# Shaping a nanobody against a PPM-type phosphatase

The target is a PPM-type phosphatase domain-containing protein from Paenibacillus, of which this sequence may be one domain. The site consists mainly of strands near the two ends of its chain and the neighboring loops.

Target sequence: MGQDYITYKITDDSILFCVCDGVSQSFYGNLAAKYLGDSLLKFMSESDCFNSADSEVVKYKLSSGLQQMTAPATNMINHYELPSHIGGLFREVLEEKRLKGSETTFVCGKISYTADSNKGQITVAWLGDTAIRLFDHGTEIPGLVSGFSQWNRWSTCHGVMGEGPSILSMDLAKGSGGPNCIQIFTDGLMGYRNWKRYPENAELRQMIETSYNHVASDDVSFLEIRWN

Starting nanobody: ELQLVESGGGLVQAGGSLTVSCAASGFTFSKYIMGWSRQAPGKERELVAAITRGGVAVYADTVKGRFTISRDNAKNTLYLQMNSLKPEDTAMYYCAAVNRPPYGLPPENYDYWGQGTQVTVSG

Predicted starting complex, target first:
């Protein structure tokens, strides 16, 4: 059962996106993934938080938003009806997990770019260990993102767990040498975390294709956004 | 009257590459959000890629970094470069357009559609 959730919204000059990877050991991690993905997309649509080039402003406002999303999520989990065919010891184990809640990681962001002015902005926030790669016309830009941890996640019962969200926020300008492509992918790429370097695009495609040909290939999620 | 005409489909072997094109007329092309969708036999139409007026492109999970959408506003033409093609990519490919922001990428958010071009991947 897939626990990944990808959602995005296209506006005139911007793409808003979210990739959530539900925590398999939590109470139906897909519930947190879907709820948080939709809530983050709405948050980014309704506020100017992700328009700021100041990472600390983004982090502060996003952390406040994540906390505000928690109480309704707790309510959702408390009222979630387990399927009627689940009983016995398995049901008891699930009810214990419910008390800890549903949990997910996320990557979300806003990319704005206007060809007429050759100007734009990228803001990306992440909590967890979902992979993020940034490129300048095919050449990967190292060092723009860090702080990945499997222990950083969001809980329907506790809100942000571990360290708070990490932020990349920067202006995009013609000739700046900044990125023009972002790739985001989930744990279904089994070897990625053990690599001493980020994989090349051809290697990544092969890894995705290998996972696709496996029985569990639907667990691999991949989002790519390009500009310029 | 707005028209979208796809071309460039055909038969290609698995692992191969193909570019499909969409010629647009009857509107100010540069003011539209554009997209490519596909429909395989017996399946629902799915969006493959979309591109904003300003050139920001997003790609569906199902294509997994194998495709590139682009637009040439001087030629009123939308492109989809498809690499590393698989039999599962076999579908009718449709060009789509809208001049208002879509809320997500479901096909119902696009107002105008072309007739489609068939892409068949063997092998």
């Amino acid at each position: 059962m897939g626990q990944d959730y990808i959602t995005y919204k296209i506006t005139d000059d911007s793409i808003l996106f979210c990739v959530c990877d539900g925590v398999s050991q939590s109470f139906y991690g897909n519930l947190a993934a879907k709820y948080l993905g939709d809530s983050l997309l709405k948050f980014m649509s309704e506020s100017d938080c992700f328009n700021s080039a100041d990472s600390e402003v983004v982090k502060y406002k996003l952390s406040s938003g994540l906390q505000q999303m928690t109480a309704p999520a707790t309510n959702m989990i408390n009222h979630y009806e387990l399927p009627s065919h689940i009983g016995g010891l398995f049901r008891e184990v699930l009810e214990e997990k419910r008390l800890k809640g549903s949990e997910t990681t996320f990557v979300c962001g806003k990319i704005s770019y206007t060809a007429d002015s050759n100007k734009g902005q990228i803001t990306v926030a992440w909590l967890g260990d979902t992979a993020i790669r940034l490129f300048d016309h095919g050449t990967e830009i190292p060092g723009l993102v860090s702080g990945f941890s499997q222990w950083n996640r969001w809980s329907t019962c506790h809100g942000v767990m571990g360290e708070g969200p990490s932020i990349l926020s920067m202006d995009l300008a013609k000739g700046s040498g900044g990125p023009n492509c972002i790739q985001i992918f989930t744990d279904g790429l089994m070897g990625y975390r053990n690599w001493k370097r980020y994989p090349e695009n051809a290697e990544l495609r092969q890894m995705i294709e290998t996972s696709y040909n496996h029985v569990a290939s639907d667990d691999v999620s991949f989002l790519e956004i390009r500009w310029n | 009257e707005l028209q979208l005409v796809e071309s460039g489909g055909g038969l290609v072997q698995a692992g191969g590459s193909l570019t499909v094109s969409c010629a647009a007329s009857g509107f100010t092309f540069s003011k539209y959000i554009m997209g490519w969708s596909r429909q395989a036999p017996g399946k629902e139409r799915e969006l493959v890629a979309a591109i904003t007026r300003g050139g920001v492109a997003v790609y569906a999970d199902t294509v997994k970094g194998r495709f590139t959408i682009s637009r040439d506003n001087a030629k009123n033409t939308l492109y989809l470069q498809m690499n590393s093609l698989k039999p599962e990519d076999t579908a009718m490919y449709y060009c789509a357009a809208v001049n208002r922001p879509p809320y997500g990428l479901p096909p119902e958010n696009y107002d105008y559609w072309g007739q489609g071009t068939q892409v068949t991947v063997s092998g």

Every structure and outcome here is predicted by computer, and no binding has been measured. Numbering runs sequentially along each chain, not by an antibody scheme.

At the start, the nanobody's second binding loop, CDR2, lies against target Ile15 and the strand around Ile225, while CDR3 reaches target Tyr8 and Ile10. Each mutant is compared with the parent sequence, the best design so far, and only improvements are carried forward. Swapped residues are always the binder's, and the residues they touch are the target's.

## CDR3 beside target Lys9 and Ile10

What does Tyr103→Asp do, where the tyrosine only grazes target Lys9?

The mutant is predicted to bind better and becomes the parent sequence. Asp103 hydrogen-bonds to Lys9 through its backbone, and binder Thr52 gains contact with target Ser14. An acid may suit the nearby lysine, but no salt bridge appears, so charge is an uncertain explanation.

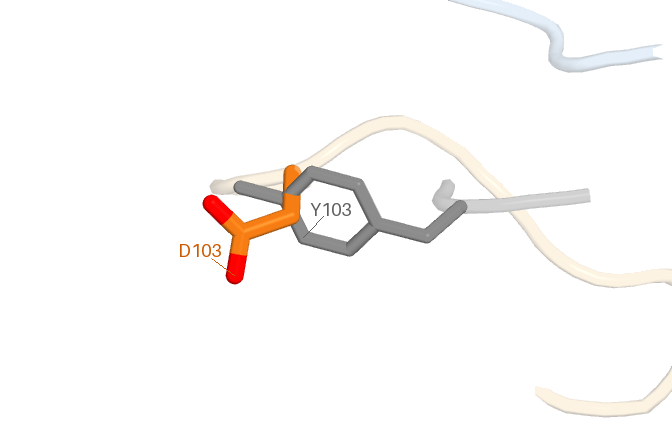
Tyr103→Asp, with the old binder laid onto the new pose, shows the old side chain in gray and the new in orange; target residues, blue in close-ups, are too distant to draw here. These views use one predicted model apiece and draw its polar contacts as dashes; only those that persist from model to model count as bonds in the text.

What about Pro101→Tyr with Gly104→Tyr? The proline lightly touches target Ile10 and Asp12, and the glycine skims Lys9, Ile10 and Thr11.

The predicted effect is strongly negative. The nanobody cannot be placed reliably, so its contacts are unknown. Two large rings may crowd or reshape the loop.

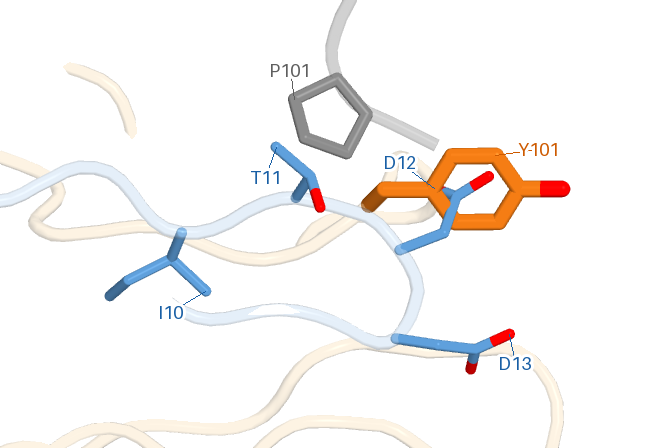
Pro101→Tyr is laid onto the earlier pose, beside target Ile10, Thr11, Asp12 and Asp13.

How does Leu105→Ala fare, when the leucine shares a backbone hydrogen bond with target Ile10?

It is expected to reduce affinity greatly. Ala105 has no lasting contact, though binder Pro101 now meets target Asp12. Alanine has the same backbone groups, so in this version of the loop the leucine side chain probably helps position them.

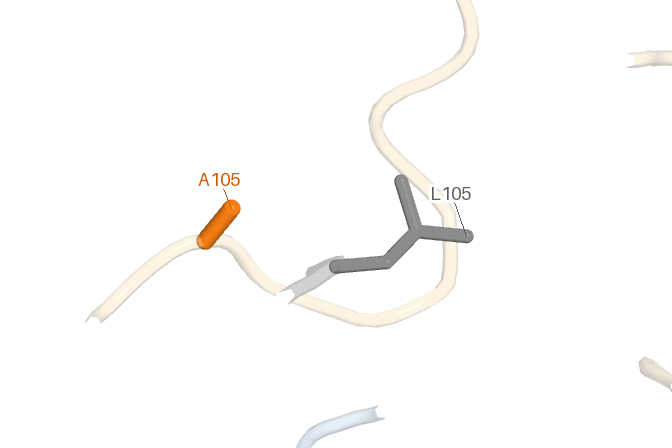
Leu105→Ala is shown with the old binder laid onto the new pose and no target residue near enough to draw.

## CDR2 and CDR3 around the hydrophobic patch

What follows from Thr52→Phe, at a residue resting against target Asp13, Ser14 and Ile15?

This mutant is predicted to bind far worse. The nanobody adopts a different pose, with Phe52 against target Asp136, Ile141, Met170, Gly178 and Pro179. The ring likely cannot fit where the small threonine sits.

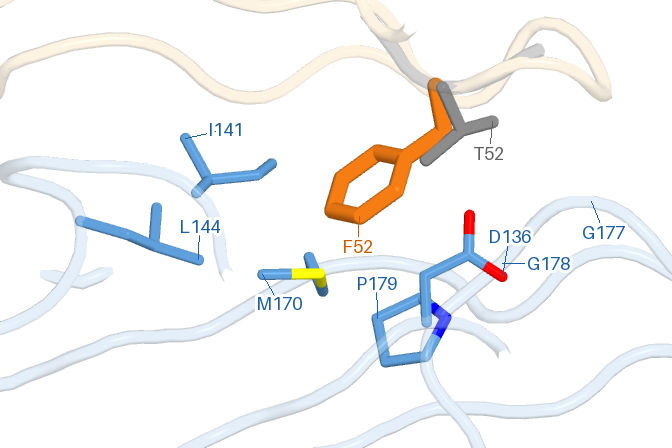
Thr52→Phe, with the old binder laid onto the new pose, appears near target Asp136, Ile141, Met170 and Pro179.

What happens with Val58→Ile and Pro102→Val? Val58 sits among target Tyr8, Ile10, Ile15 and Ile225, while Pro102 has no consistent partner.

The pair is predicted to strengthen binding, and both swaps are kept. Ile58 additionally reaches target Leu223. Val102 rests on Ile10 and forms a backbone hydrogen bond with it, and binder Gly104 forms another with target Tyr8. Isoleucine may fill the patch more fully, while replacing proline frees a backbone NH and may let CDR3 pair with the target strand. This mutant cannot separate the two effects.

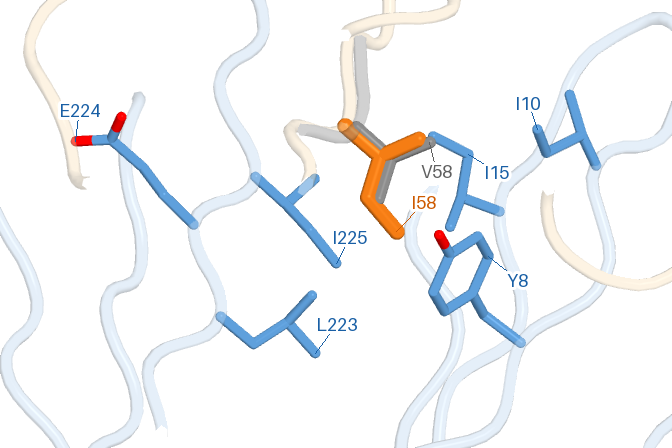
Val58→Ile is shown among target Tyr8, Ile10, Ile15, Leu223 and Ile225.

How do Gly54→Phe and Gly104→Tyr compare? Gly54 brushes target Asp12, Asp13 and Tyr113, and Gly104 bonds to the backbone of Tyr8.

Together they are predicted to weaken binding. Phe54 contacts target Asp13, Thr114 and Ala115, and Tyr104 keeps the backbone bond. However, binder Ile33, Lys64 and Asp103 lose contacts with target Asp12, Val220 and Lys9, respectively, suggesting that the added bulk shifts the wider interface.

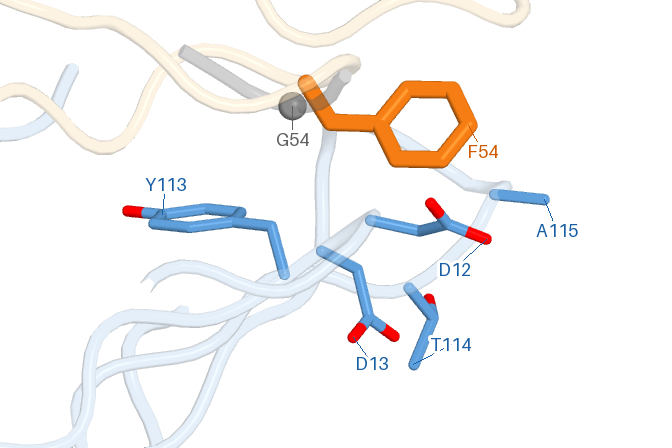
Gly54→Phe appears beside target Asp12, Asp13, Tyr113, Thr114 and Ala115.

Does Asp103→Ser matter, now that the aspartate lies against target Lys9?

The swap is predicted to be tolerated, with about no change, so the parent sequence keeps aspartate. Ser103 makes only glancing contact with target Tyr8 and Lys9. A negative charge here therefore seems dispensable.

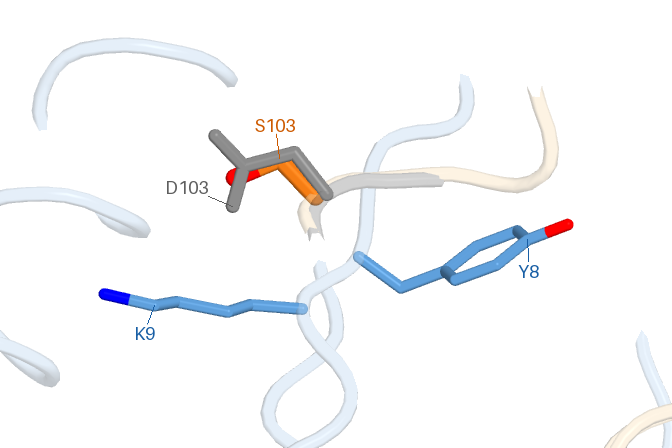
Asp103→Ser is drawn with target Tyr8 and Lys9.

What comes of pairing Val56→Leu with Leu105→Ala? Val56 touches target Ile15, Ile111, Ser112, Tyr113 and Trp227, and Leu105 now leans on Tyr8.

The combination is expected to enhance affinity and becomes the parent sequence. Leu56 trades Tyr113 for Ser14, Ala105 scarcely reaches Tyr8, and the backbone of binder Phe67 bonds to target Arg226. Leucine may fit its hydrophobic surroundings better, though neither swap is isolated here. Ala105 is perhaps acceptable now because binder Val102 supplies the backbone bond to target Ile10.

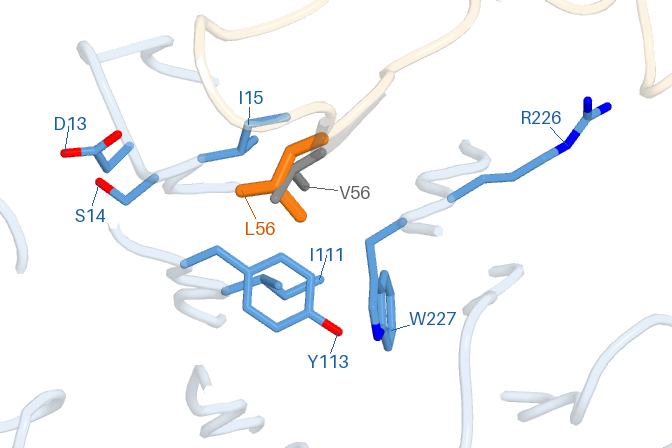
Val56→Leu is shown with target Ser14, Ile15, Ile111, Tyr113 and Trp227.

## Along the target's strands and the Thr11 loop

What is the effect of Ala57→Lys with Pro101→Met? Ala57 pairs with the backbone of target Arg226, and Pro101 rests on Thr11.

The swaps are predicted to be very damaging. Lys57 keeps the backbone bond, but Met101 finds no stable contact, and binder Phe67 loses its bond to Arg226. A new salt bridge from binder Asp103 to target Lys9 does not compensate. Repulsion between lysine and arginine, a looser CDR3, or both could be responsible.

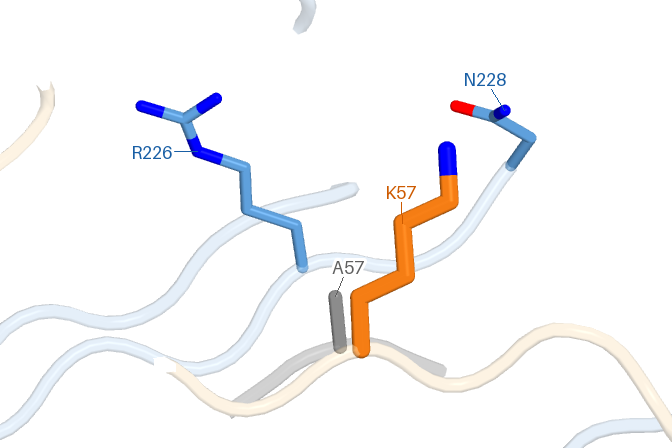
Ala57→Lys appears beside target Arg226 and Asn228.

And Thr52→Lys, where the threonine touches target Ile15?

This is predicted to weaken binding sharply. No dependable pose emerges, so there are no contacts to interpret. Taken with the phenylalanine mutant, it suggests that position 52 has little room for a large side chain.

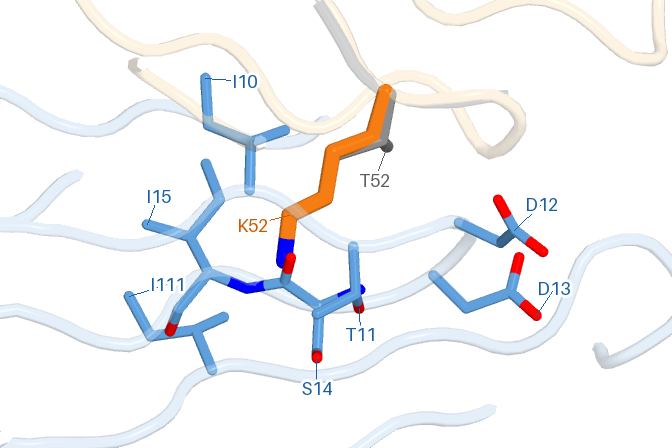
Thr52→Lys is laid onto the earlier pose, near target Ile10 through Ile15 and Ile111.

What does the reversion Val102→Pro do, given that the valine both touches target Ile10 and bonds to its backbone?

The mutant is predicted to bind worse. Pro102 loses hold of Ile10, and the bond from binder Gly104 to target Tyr8 disappears too. This single swap supports a contribution from Val102 itself, probably because proline interrupts strand pairing.

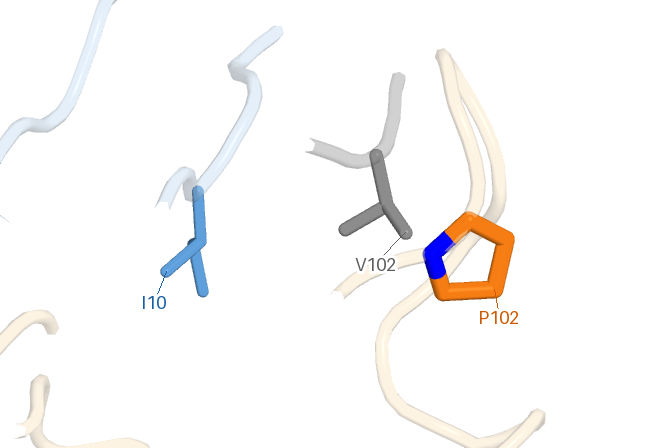
Val102→Pro is drawn next to target Ile10.

How about Ile58→Leu with Tyr59→Trp? Ile58 contacts target Tyr8, Ile10, Ile15, Leu223 and Ile225. Tyr59 lies against Glu224 and Arg226, hydrogen-bonding to the glutamate's backbone and to the arginine.

The predicted effect is negative and large. Leu58 loses Ile10 and Leu223, while Trp59 keeps its neighbors but not its hydrogen bonds. Both swaps look conservative, so exact shape seems to matter at one or both positions.

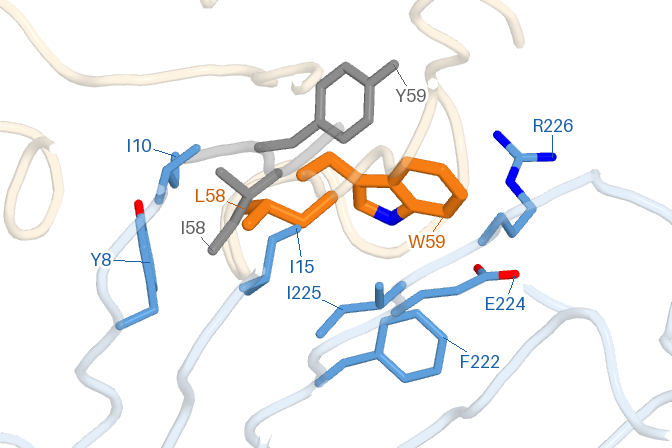
Ile58→Leu and Tyr59→Trp are shown with target Tyr8, Ile10, Ile15, Glu224, Ile225 and Arg226.

What results from Ala57→Met and Ala105→Phe, where the first alanine bonds to the backbone of target Arg226 and the second just grazes Tyr8?

They are expected to reduce affinity. Met57 settles against Arg226 and Trp227, and Phe105 against Tyr8. Yet binder Phe67 and Thr68 lose their bonds to Arg226, and binder Val102 loses its packing against target Ile10. The new contacts may displace more useful ones.

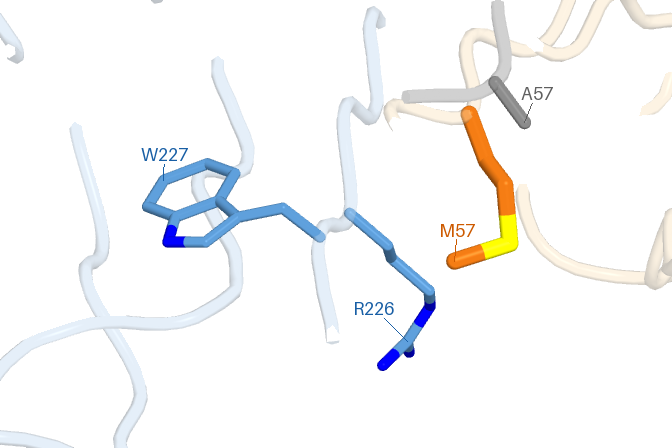
Ala57→Met appears with target Arg226 and Trp227.

## Side chains facing target Lys9, Ile15 and Glu224

What do Ile58→Phe and Asp103→Tyr bring? Ile58 occupies the hydrophobic patch around target Ile15, and Asp103 touches Lys9.

The pair is predicted to be damaging. Phe58 keeps the same partners, and Tyr103 hydrogen-bonds to Lys9 and reaches target Leu41, but binder Val102 no longer packs against target Ile10. The ring at 58 may be too bulky, although its effect is not isolated.

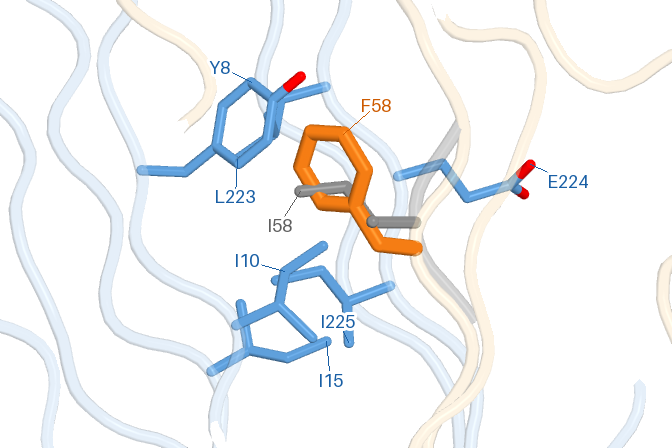
Ile58→Phe is drawn among target Tyr8, Ile10, Ile15, Leu223 and Ile225.

How does Pro101→Leu fare, with the proline sitting against target Thr11?

It is predicted to weaken binding. Leu101 touches target Ile10 instead, while binder Ile33, Val102 and Asp103 lose their packing against target Thr11, Ile10 and Lys9, respectively. Proline's rigidity probably helps set the loop's shape, consistent with the tyrosine and methionine mutants.

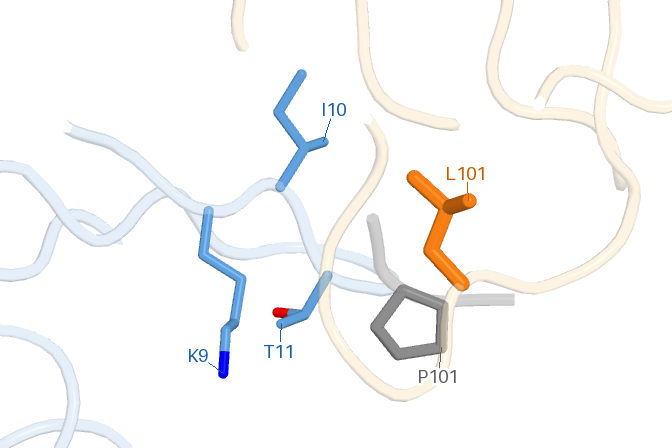
Pro101→Leu is shown beside target Lys9, Ile10 and Thr11.

What if Leu56→Ile accompanies Asp103→Tyr? Leu56 contacts target Ser14, Ile15, Ile111, Ser112 and Trp227, and Asp103 meets Lys9.

The mutant is predicted to bind about as well, and the parent sequence stays. Ile56 adds target Tyr113, and Tyr103 again bonds to Lys9 and touches Leu41. These extra contacts bring no predicted gain. Both positions appear to allow some variety, unless the two effects cancel.

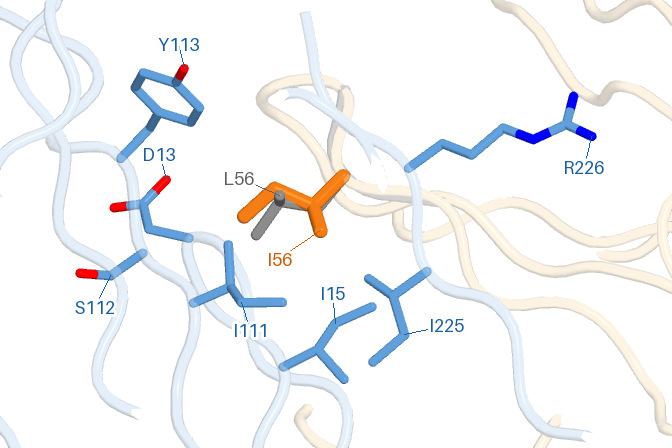
Leu56→Ile appears with target Ile15, Ile111, Ser112 and Tyr113.

What does Tyr59→Arg do, where the tyrosine touches and hydrogen-bonds to both target Glu224 and Arg226?

It is expected to reduce affinity severely. Arg59 keeps the backbone bond to Glu224 and adds a salt bridge, but leaves Arg226, which also loses its bonds to binder Phe67 and Thr68. As with tryptophan here, disturbed bonding around Arg226 is a plausible cause, perhaps worsened by like charges.

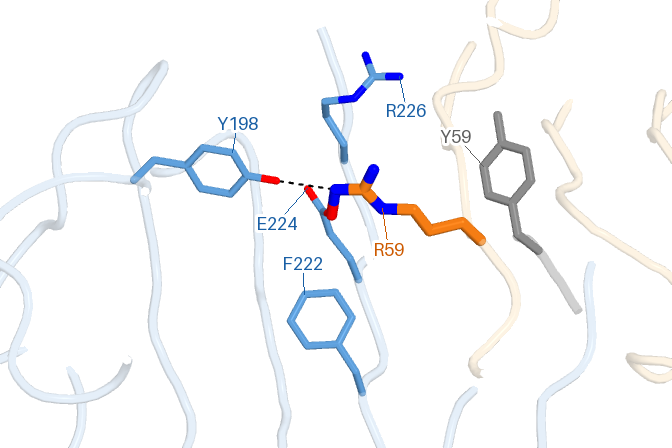
Tyr59→Arg is drawn with target Tyr198, Phe222, Glu224 and Arg226.

## The whole interface

The best design carries Val56→Leu, Val58→Ile, Pro102→Val, Tyr103→Asp and Leu105→Ala. It is predicted to bind far better than the starting nanobody, with a confidently modelled interface.

Final nanobody: ELQLVESGGGLVQAGGSLTVSCAASGFTFSKYIMGWSRQAPGKERELVAAITRGGLAIYADTVKGRFTISRDNAKNTLYLQMNSLKPEDTAMYYCAAVNRPVDGAPPENYDYWGQGTQVTVSG

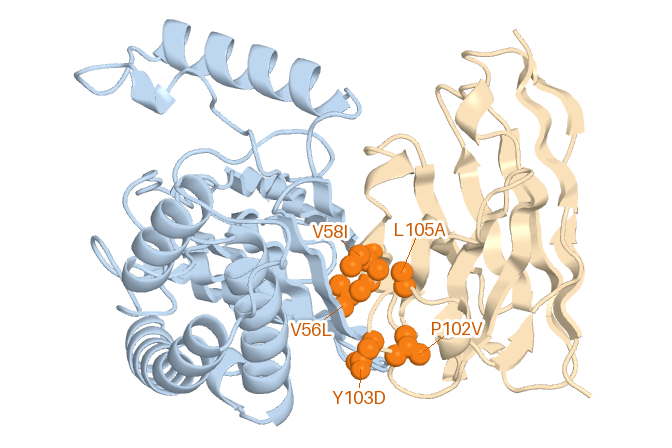
The final complex shows the target in pale blue and the binder in pale orange, with side chains that differ from the start as orange spheres.

What does this target want from a binder?

The predictions favor a hydrophobic center flanked by backbone pairing. In the center, they prefer isoleucine at binder position 58 and leucine or isoleucine at 56, covering the patch around target Ile15. On one flank, binder Ala57 and Tyr59 pair with target Arg226 and Glu224, supported by framework bonds to Arg226. On the other, binder Val102 and Gly104 pair with target Ile10 and Tyr8, with binder Pro101 probably steadying the loop. Position 103 is more permissive, and alanine can serve at 105 once Val102 and Leu56 are present.

The predictions disfavor large residues at 52, proline at 102, arginine at 59 and replacing Pro101. Added bulk at 54, 57, 58 and 104 also looks unfavorable, though that evidence comes only from paired swaps. Extra contacts, even salt bridges, tend not to be favored when the bonds around target Arg226 or the packing against target Ile10 are lost.